# Fitting a nanobody to ribonucleoside-diphosphate reductase

The starting design is a 125-residue nanobody that sits with its three binding loops, the CDRs, against an alphaproteobacterial ribonucleoside-diphosphate reductase, or possibly one domain of it. All structures and outcomes here are computed, with no affinity measurements behind them.

Target sequence: MPNRRASETFDLEVAGLTYTATISRFDDGRPGEVFITSNKTGSAADTAARDAAIVASIAMQYGAPVDVIRRALCRDSSGRANGPLGVVLDLVAEGGAS

Starting nanobody: QVQLQESGGGTVQPGGSLKLSCSAAPEIASDLSFMGWFRQAPGQEREFVAGISLVDGTTYYADSVKGRFTISRDNAMNAVYLQMNSVKAEDTAVYYCAAATIHVPGRPGEYIDYWGQGTQVTVSS

The two are predicted to dock like this:
Amino acid sequence: MPNRRASETFDLEVAGLTYTATISRFDDGRPGEVFITSNKTGSAADTAARDAAIVASIAMQYGAPVDVIRRALCRDSSGRANGPLGVVLDLVAEGGAS
Amino acid sequence: QVQLQESGGGTVQPGGSLKLSCSAAPEIASDLSFMGWFRQAPGQEREFVAGISLVDGTTYYADSVKGRFTISRDNAMNAVYLQMNSVKAEDTAVYYCAAATIHVPGRPGEYIDYWGQGTQVTVSS
Repeated sequence: MPNRRASETFDLEVAGLTYTATISRFDDGRPGEVFITSNKTGSAADTAARDAAIVASIAMQYGAPVDVIRRALCRDSSGRANGPLGVVLDLVAEGGAS
Repeated sequence: QVQLQESGGGTVQPGGSLKLSCSAAPEIASDLSFMGWFRQAPGQEREFVAGISLVDGTTYYADSVKGRFTISRDNAMNAVYLQMNSVKAEDTAVYYCAAATIHVPGRPGEYIDYWGQGTQVTVSS
């Protein structure tokens, strides 16, 4: 019975701002928790990213699939993510290999 | 409605140098995280050449141009430049300025929202 969750951290830039994201997974490999912060600590962008990540985490812990969550987020006309949470969940959905 | 304005293309001899410029319209500039250059030779797919993060200044180069080309930026002008040195015949292509609101450091040039109209670079003796 594994008692440890795998996690990974990476950076991304959206609309001229840097964000750091951390993803943690359940024992079965499904994402269970996401944290996102902006390097502009305490800014409106930082608060929005933190709040979005908290809500996404709660949803995943209640069983929402990542694919359902990410497709519901804001996207541009070409279907690409508009914000930091969407970018993070899209990368997670690729399985981390790419 | 030009969002990226390119300049500097032309004809250059092998071994010579050329400098390309691209400026972003003010309407898009504040949202950009990445700018760079792609090129397309006749009969070829468009390929990444060089790029720069507008957030931290990290530069990226295709292997075929590394050591010969240098990308730089001017934040006050919302502009990037491609200094092409030691040019070769295989550098002949239409060069496109590219810009994006999203940049993932491990994936330069994967997210492009805006394209320039292209400027021809021809390397010939």

Residues are numbered sequentially along each chain, without an antibody numbering scheme. In CDR3, the binder's T101 and H103 form backbone hydrogen bonds with the target's A15 and E13, at the end of a strand. Binder I102 rests on target V14 and V87, and binder V104 on L91 of a target helix. Binder R107 and D113 form salt bridges with target E94 and R80, respectively. The binder's S33 in CDR1 and S53 and V55 in CDR2 gather around target E13.

Every mutation is in the binder. Each trial starts from the working design, the best so far, and is compared with it.

## Trial 1

Problem: Does D56R sacrifice predicted binding strength?

Solution: Yes, a great deal is predicted to be lost. Binder D56, in CDR2, lies near the like charge of target E13, so arginine looks like a natural remedy. Yet the variant has no reliable pose, and the contacts do not explain why. D56 stays.

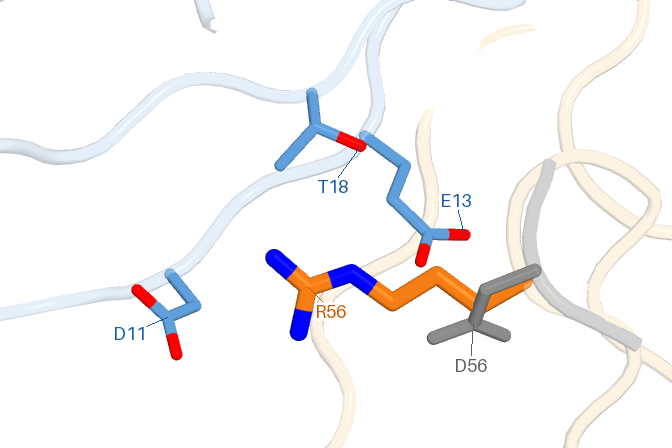
D56R near target D11, E13 and T18, with the old side chain gray, the new one orange and target residues blue. Dashes in these pictures mark polar contacts in a single prediction; the text counts only contacts that most of the models share.

## Trial 2

Problem: What's the computed binding verdict on S30K?

Solution: Unfavorable, with much weaker predicted binding. Binder S30, in CDR1, only grazes target A15. With a long, charged lysine there, the binder cannot be placed with confidence, a result that so faint a contact does not explain. S30 remains.

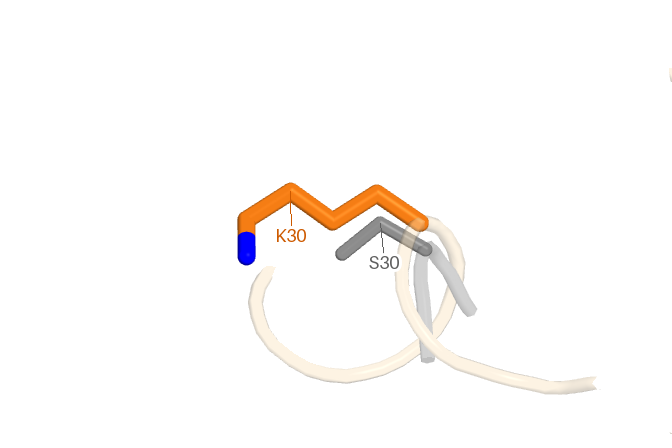
S30K, with no target residue close enough to be drawn.

## Trial 3

Problem: Weaker or stronger in the model: the binder with T101R+P105H?

Solution: Stronger, as predicted, and the pair enters the working design. In CDR3, R101 keeps the backbone bond that threonine makes to target A15 and adds hydrogen bonds to target N82, including its backbone. Where P105 only brushes target D11 and L12, H105 lies against D11 and bonds to it backbone to backbone.

Arginine has the reach for a neighboring loop, while replacing proline frees a backbone NH, which may help CDR3 pair with the target strand. Because the mutations arrive together, neither gets sole credit.

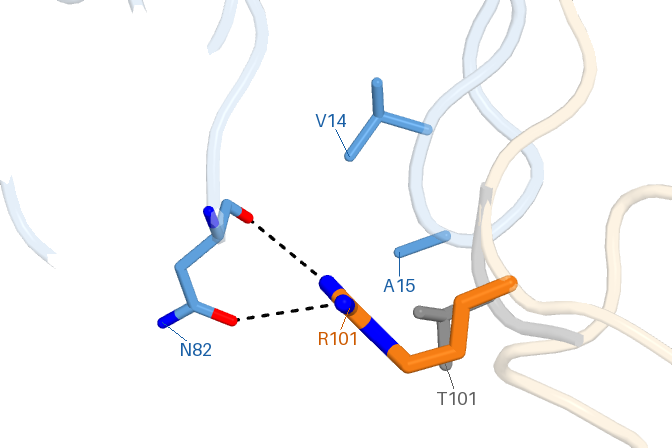
T101R with target V14, A15 and N82.

## Trial 4

Problem: Does H103K+V104H disrupt the binder's modelled association with the target?

Solution: Yes, the predicted association is severely disrupted. In the working design's CDR3, H103 lies along target E13 and bonds to its backbone, while V104 sits against target L91. The variant has no dependable pose. A polar histidine may suit the leucine surface poorly, but the lysine could equally be responsible. Both mutations are dropped.

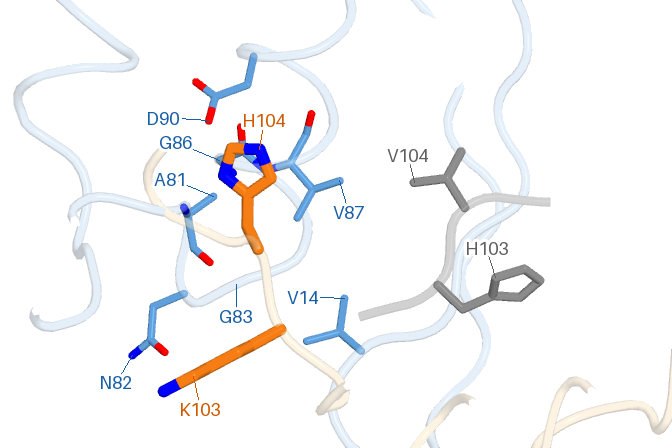
H103K+V104H overlaid on the earlier pose, with target V14, N82 and V87 among the residues drawn.

## Trial 5

Problem: What consequence does R101K have for predicted binding?

Solution: Binding is predicted to become much weaker, and no convincing pose emerges. Lysine keeps the positive charge but lacks arginine's flat guanidinium group, with its several hydrogen-bond donors. The bonds from binder R101 to target N82 probably need more than charge alone. R101 is retained.

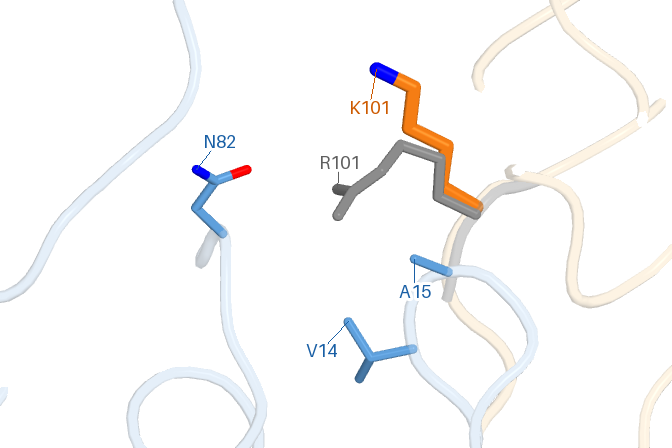
R101K overlaid on the earlier pose, with target V14, A15 and N82.

## Trial 6

Problem: Can you tell me whether S30D+D31S improves the predicted affinity?

Solution: No, predicted affinity drops sharply. The pair moves a negative charge one place along CDR1, where binder S30 skims target A15 and binder D31 skims A15 and G16. The variant cannot be placed reliably, and these light contacts offer no explanation. The swap is discarded.

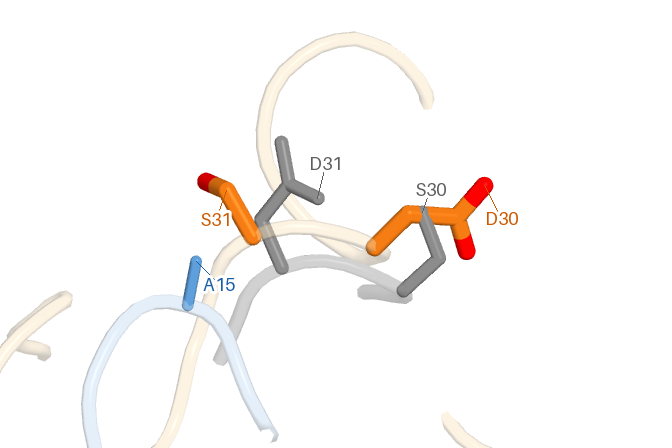
S30D+D31S beside target A15.

## Trial 7

Problem: Does R101W sacrifice computed binding strength?

Solution: Yes, predicted strength falls. Binder W101 preserves the backbone bond to target A15 but loses both kinds of hydrogen bond to target N82. A rigid ring with a single donor apparently cannot replace arginine's polar tip. The working design keeps R101.

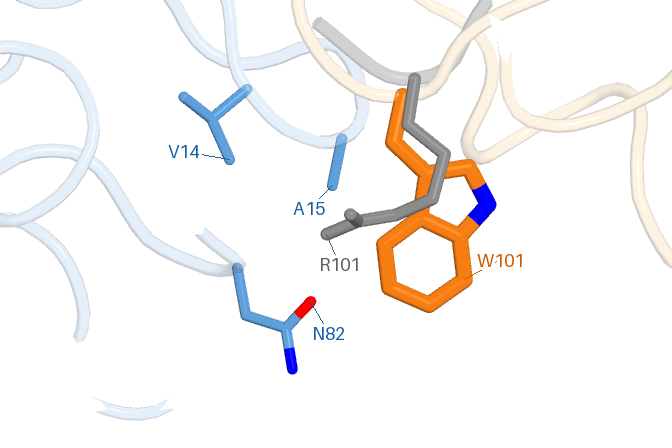
R101W with target V14, A15 and N82.

## Trial 8

Problem: What's the modelled binding verdict on R101L?

Solution: Unfavorable, with far weaker predicted binding and no trustworthy pose. Leucine is shorter than arginine, and its side chain cannot hydrogen-bond to target N82. Together with lysine and tryptophan, it suggests that charge, bulk and hydrophobicity are each insufficient at binder position 101. Arginine stays.

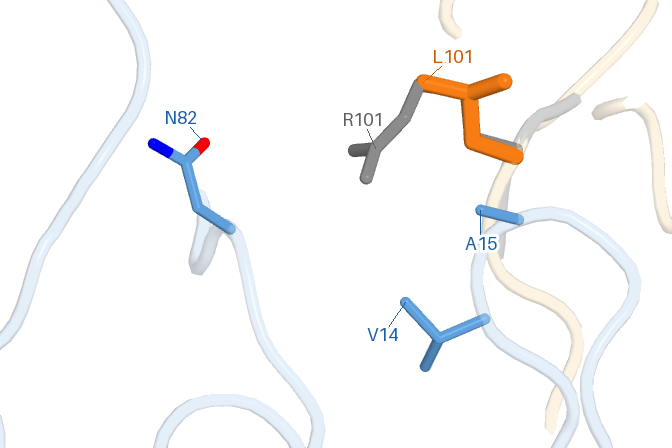
R101L with target V14, A15 and N82.

## Trial 9

Problem: Weaker or stronger in the prediction: the binder with D31L?

Solution: Much weaker, by prediction. Binder D31 has only glancing contact with target A15 and G16, yet a hydrophobic leucine leaves the pose uncertain. Aspartate might help shape CDR1, though the contacts cannot tell us. D31 is kept.

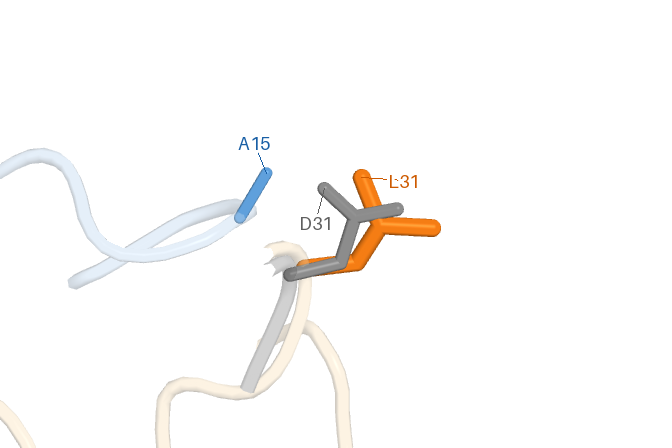
D31L beside target A15.

## Trial 10

Problem: Does S53R disrupt the predicted association?

Solution: No, association is predicted to improve greatly, and S53R joins the working design. In CDR2, serine offers target E13 a hydrogen bond, whereas arginine lies against it and forms a salt bridge. Elsewhere, binder I102 gains contact with target R80, and binder D56 no longer sits close to E13. Pairing opposite charges while easing a repulsion plausibly accounts for the gain.

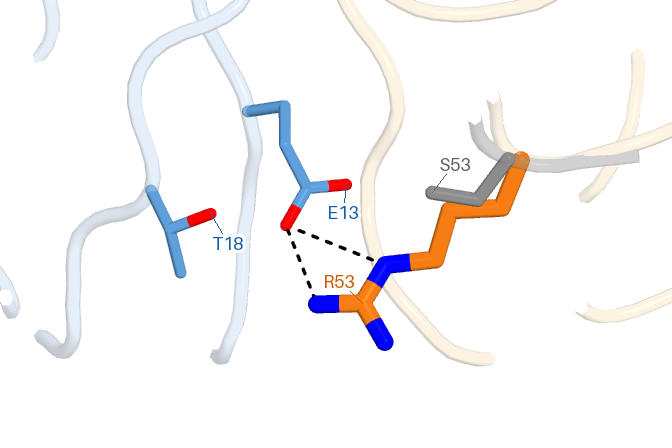
S53R with target E13 and T18.

## Trial 11

Problem: What consequence does R53H have for modelled binding?

Solution: Predicted binding becomes far weaker, with no well-defined pose. Histidine is shorter than arginine and mostly uncharged at neutral pH, so it probably cannot sustain the salt bridge to target E13. Binder R53 remains.

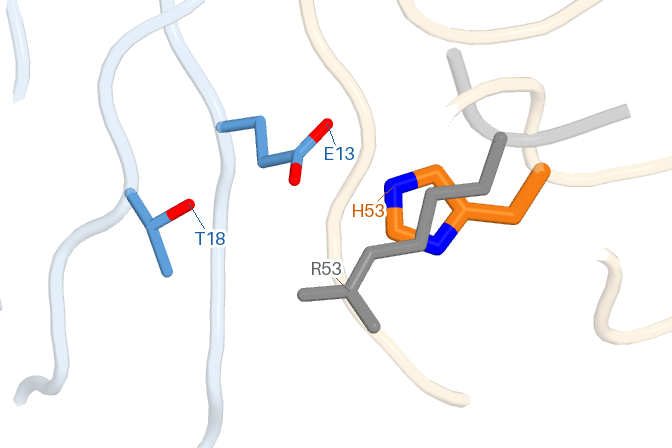
R53H with target E13 and T18.

## Trial 12

Problem: Can you tell me whether R107Y improves the computed affinity?

Solution: No, predicted affinity falls steeply, and the pose becomes unreliable. Binder R107, in CDR3, forms a salt bridge with E94 on the target helix. Neutral tyrosine cannot supply that pairing, which likely helps anchor the loop. R107 stays.

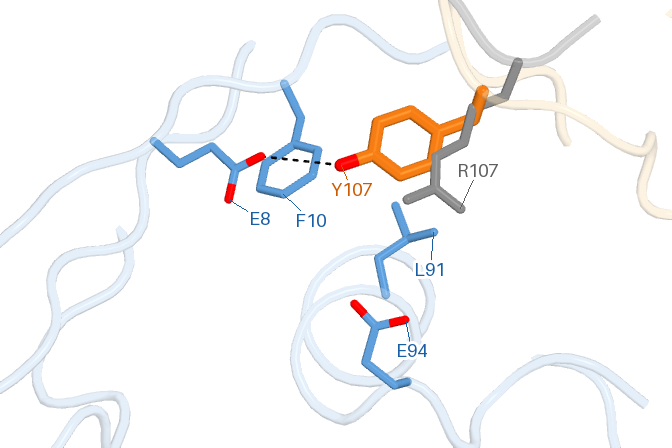
R107Y with target E8, F10, L91 and E94.

## Trial 13

Problem: Does D56R, made in the current working design, sacrifice predicted binding strength?

Solution: No, predicted strength improves, and D56R is carried forward. Binder D56 has no consistent target contact by now, but R56 forms salt bridges with both target D11 and E13. Binder R53 also gains a bridge to D11, although it and V55 stop resting against E13.

The same mutation fares very badly in trial 1, before T101R+P105H and S53R. Those changes may hold the binder where R56 can reach the acidic pair. A mutation's value depends on the design that receives it.

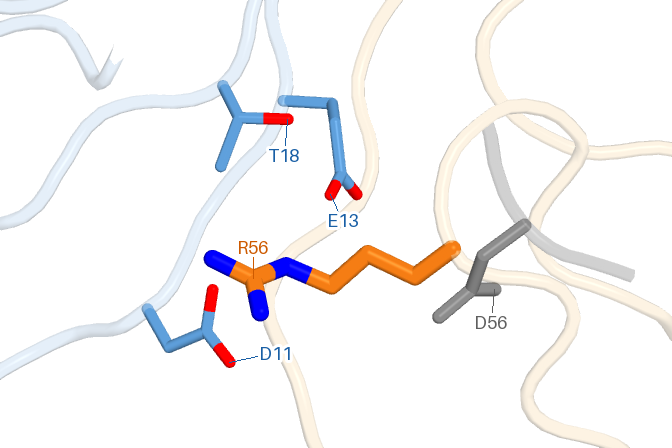
D56R with target D11, E13 and T18.

## Trial 14

Problem: What's the predicted binding verdict on I112D?

Solution: Unfavorable, with much weaker binding expected. Binder I112, in CDR3, now only brushes target R80. Aspartate might seem a good partner for that arginine, but no credible pose results. Binder D113 already pairs with R80 and lies near target D76, so another acid may crowd negative charges together. I112 is retained.

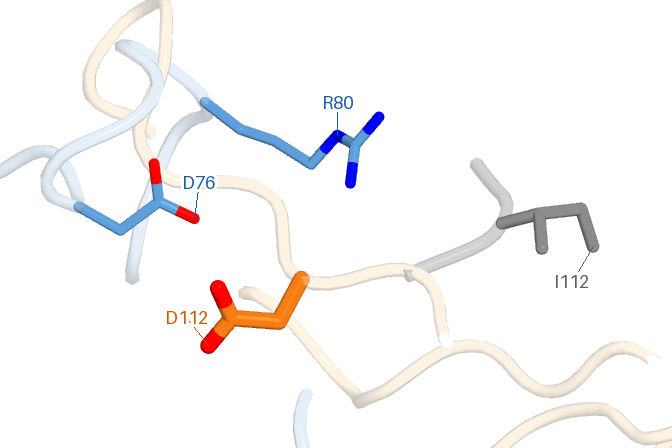
I112D overlaid on the earlier pose, with target D76 and R80.

## Trial 15

Problem: Weaker or stronger in the model: the binder with V104L+H105N?

Solution: Far weaker, as modelled, and without a secure pose. In the working design, V104 sits against target L91, and H105 lies on target D11 and bonds to its backbone. Leucine may fit valine's space poorly, or asparagine may miss the contact made by histidine's ring. The trial cannot separate these possibilities, and neither mutation is kept.

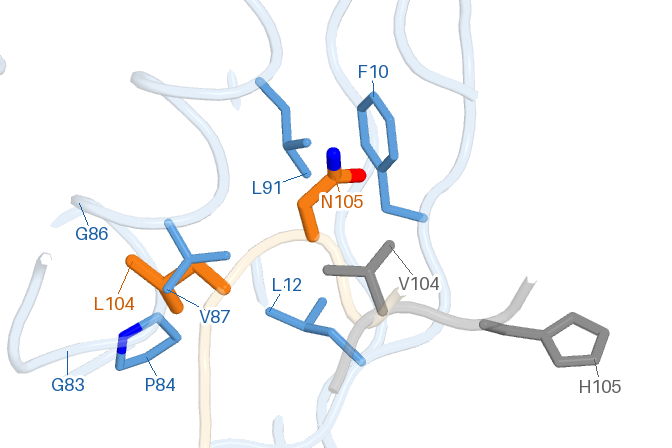
V104L+H105N overlaid on the earlier pose, with target L12, V87 and L91 among the residues drawn.

## Trial 16

Problem: Does H103L disrupt the computed association?

Solution: Yes, the predicted association suffers badly. Binder L103 keeps the backbone bond to target E13, but binder R56 loses its salt bridges to both D11 and E13. Histidine may help organize this charged patch in a way that leucine cannot. H103 stays.

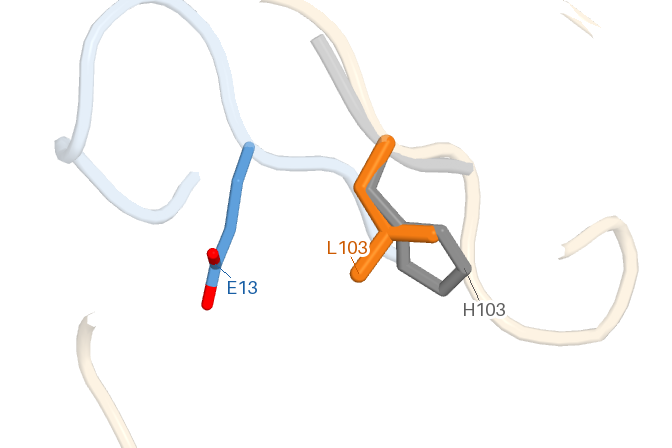
H103L with target E13.

## What this target wants

The best design overall carries S53R+D56R+T101R+P105H. It is predicted to bind far better than the start, and its interface is modelled with confidence.

Final nanobody: QVQLQESGGGTVQPGGSLKLSCSAAPEIASDLSFMGWFRQAPGQEREFVAGIRLVRGTTYYADSVKGRFTISRDNAMNAVYLQMNSVKAEDTAVYYCAAARIHVHGRPGEYIDYWGQGTQVTVSS

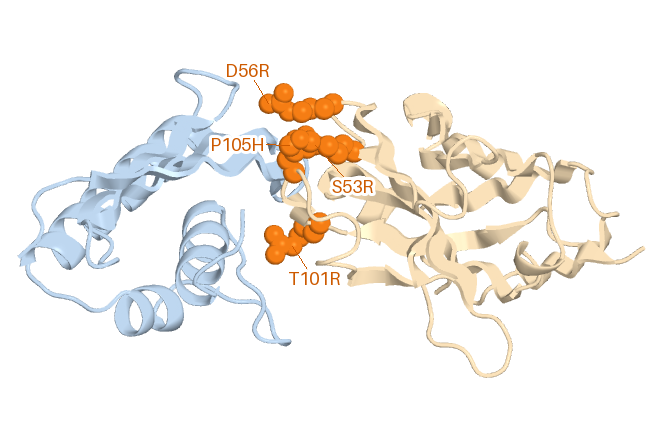
The whole final complex, with the target pale blue, the binder pale orange and side chains that differ from the start as orange spheres.

The predictions favor a CDR3 that follows the target strand, with binder positions 101, 103 and 105 bonding to the backbone of A15, E13 and D11. They prefer arginine at 101, which reaches the target's A81–N82 loop, and support keeping histidine at 103 and 105. The binder's hydrophobic I102 and V104 cover target V14, V87 and L91.

Around this core, the predictions favor complementary charges. Binder R53 and R56 meet target D11 and E13, with R56 helping only in the later design. Binder R107 pairs with target E94, and binder D113 with target R80.

They disfavor lysine, leucine or tryptophan at binder position 101, histidine at 53, leucine at 103, tyrosine at 107 and aspartate at 112. They also argue against both double mutations involving V104, and for leaving the binder's S30 and D31 alone, however little those two touch the target.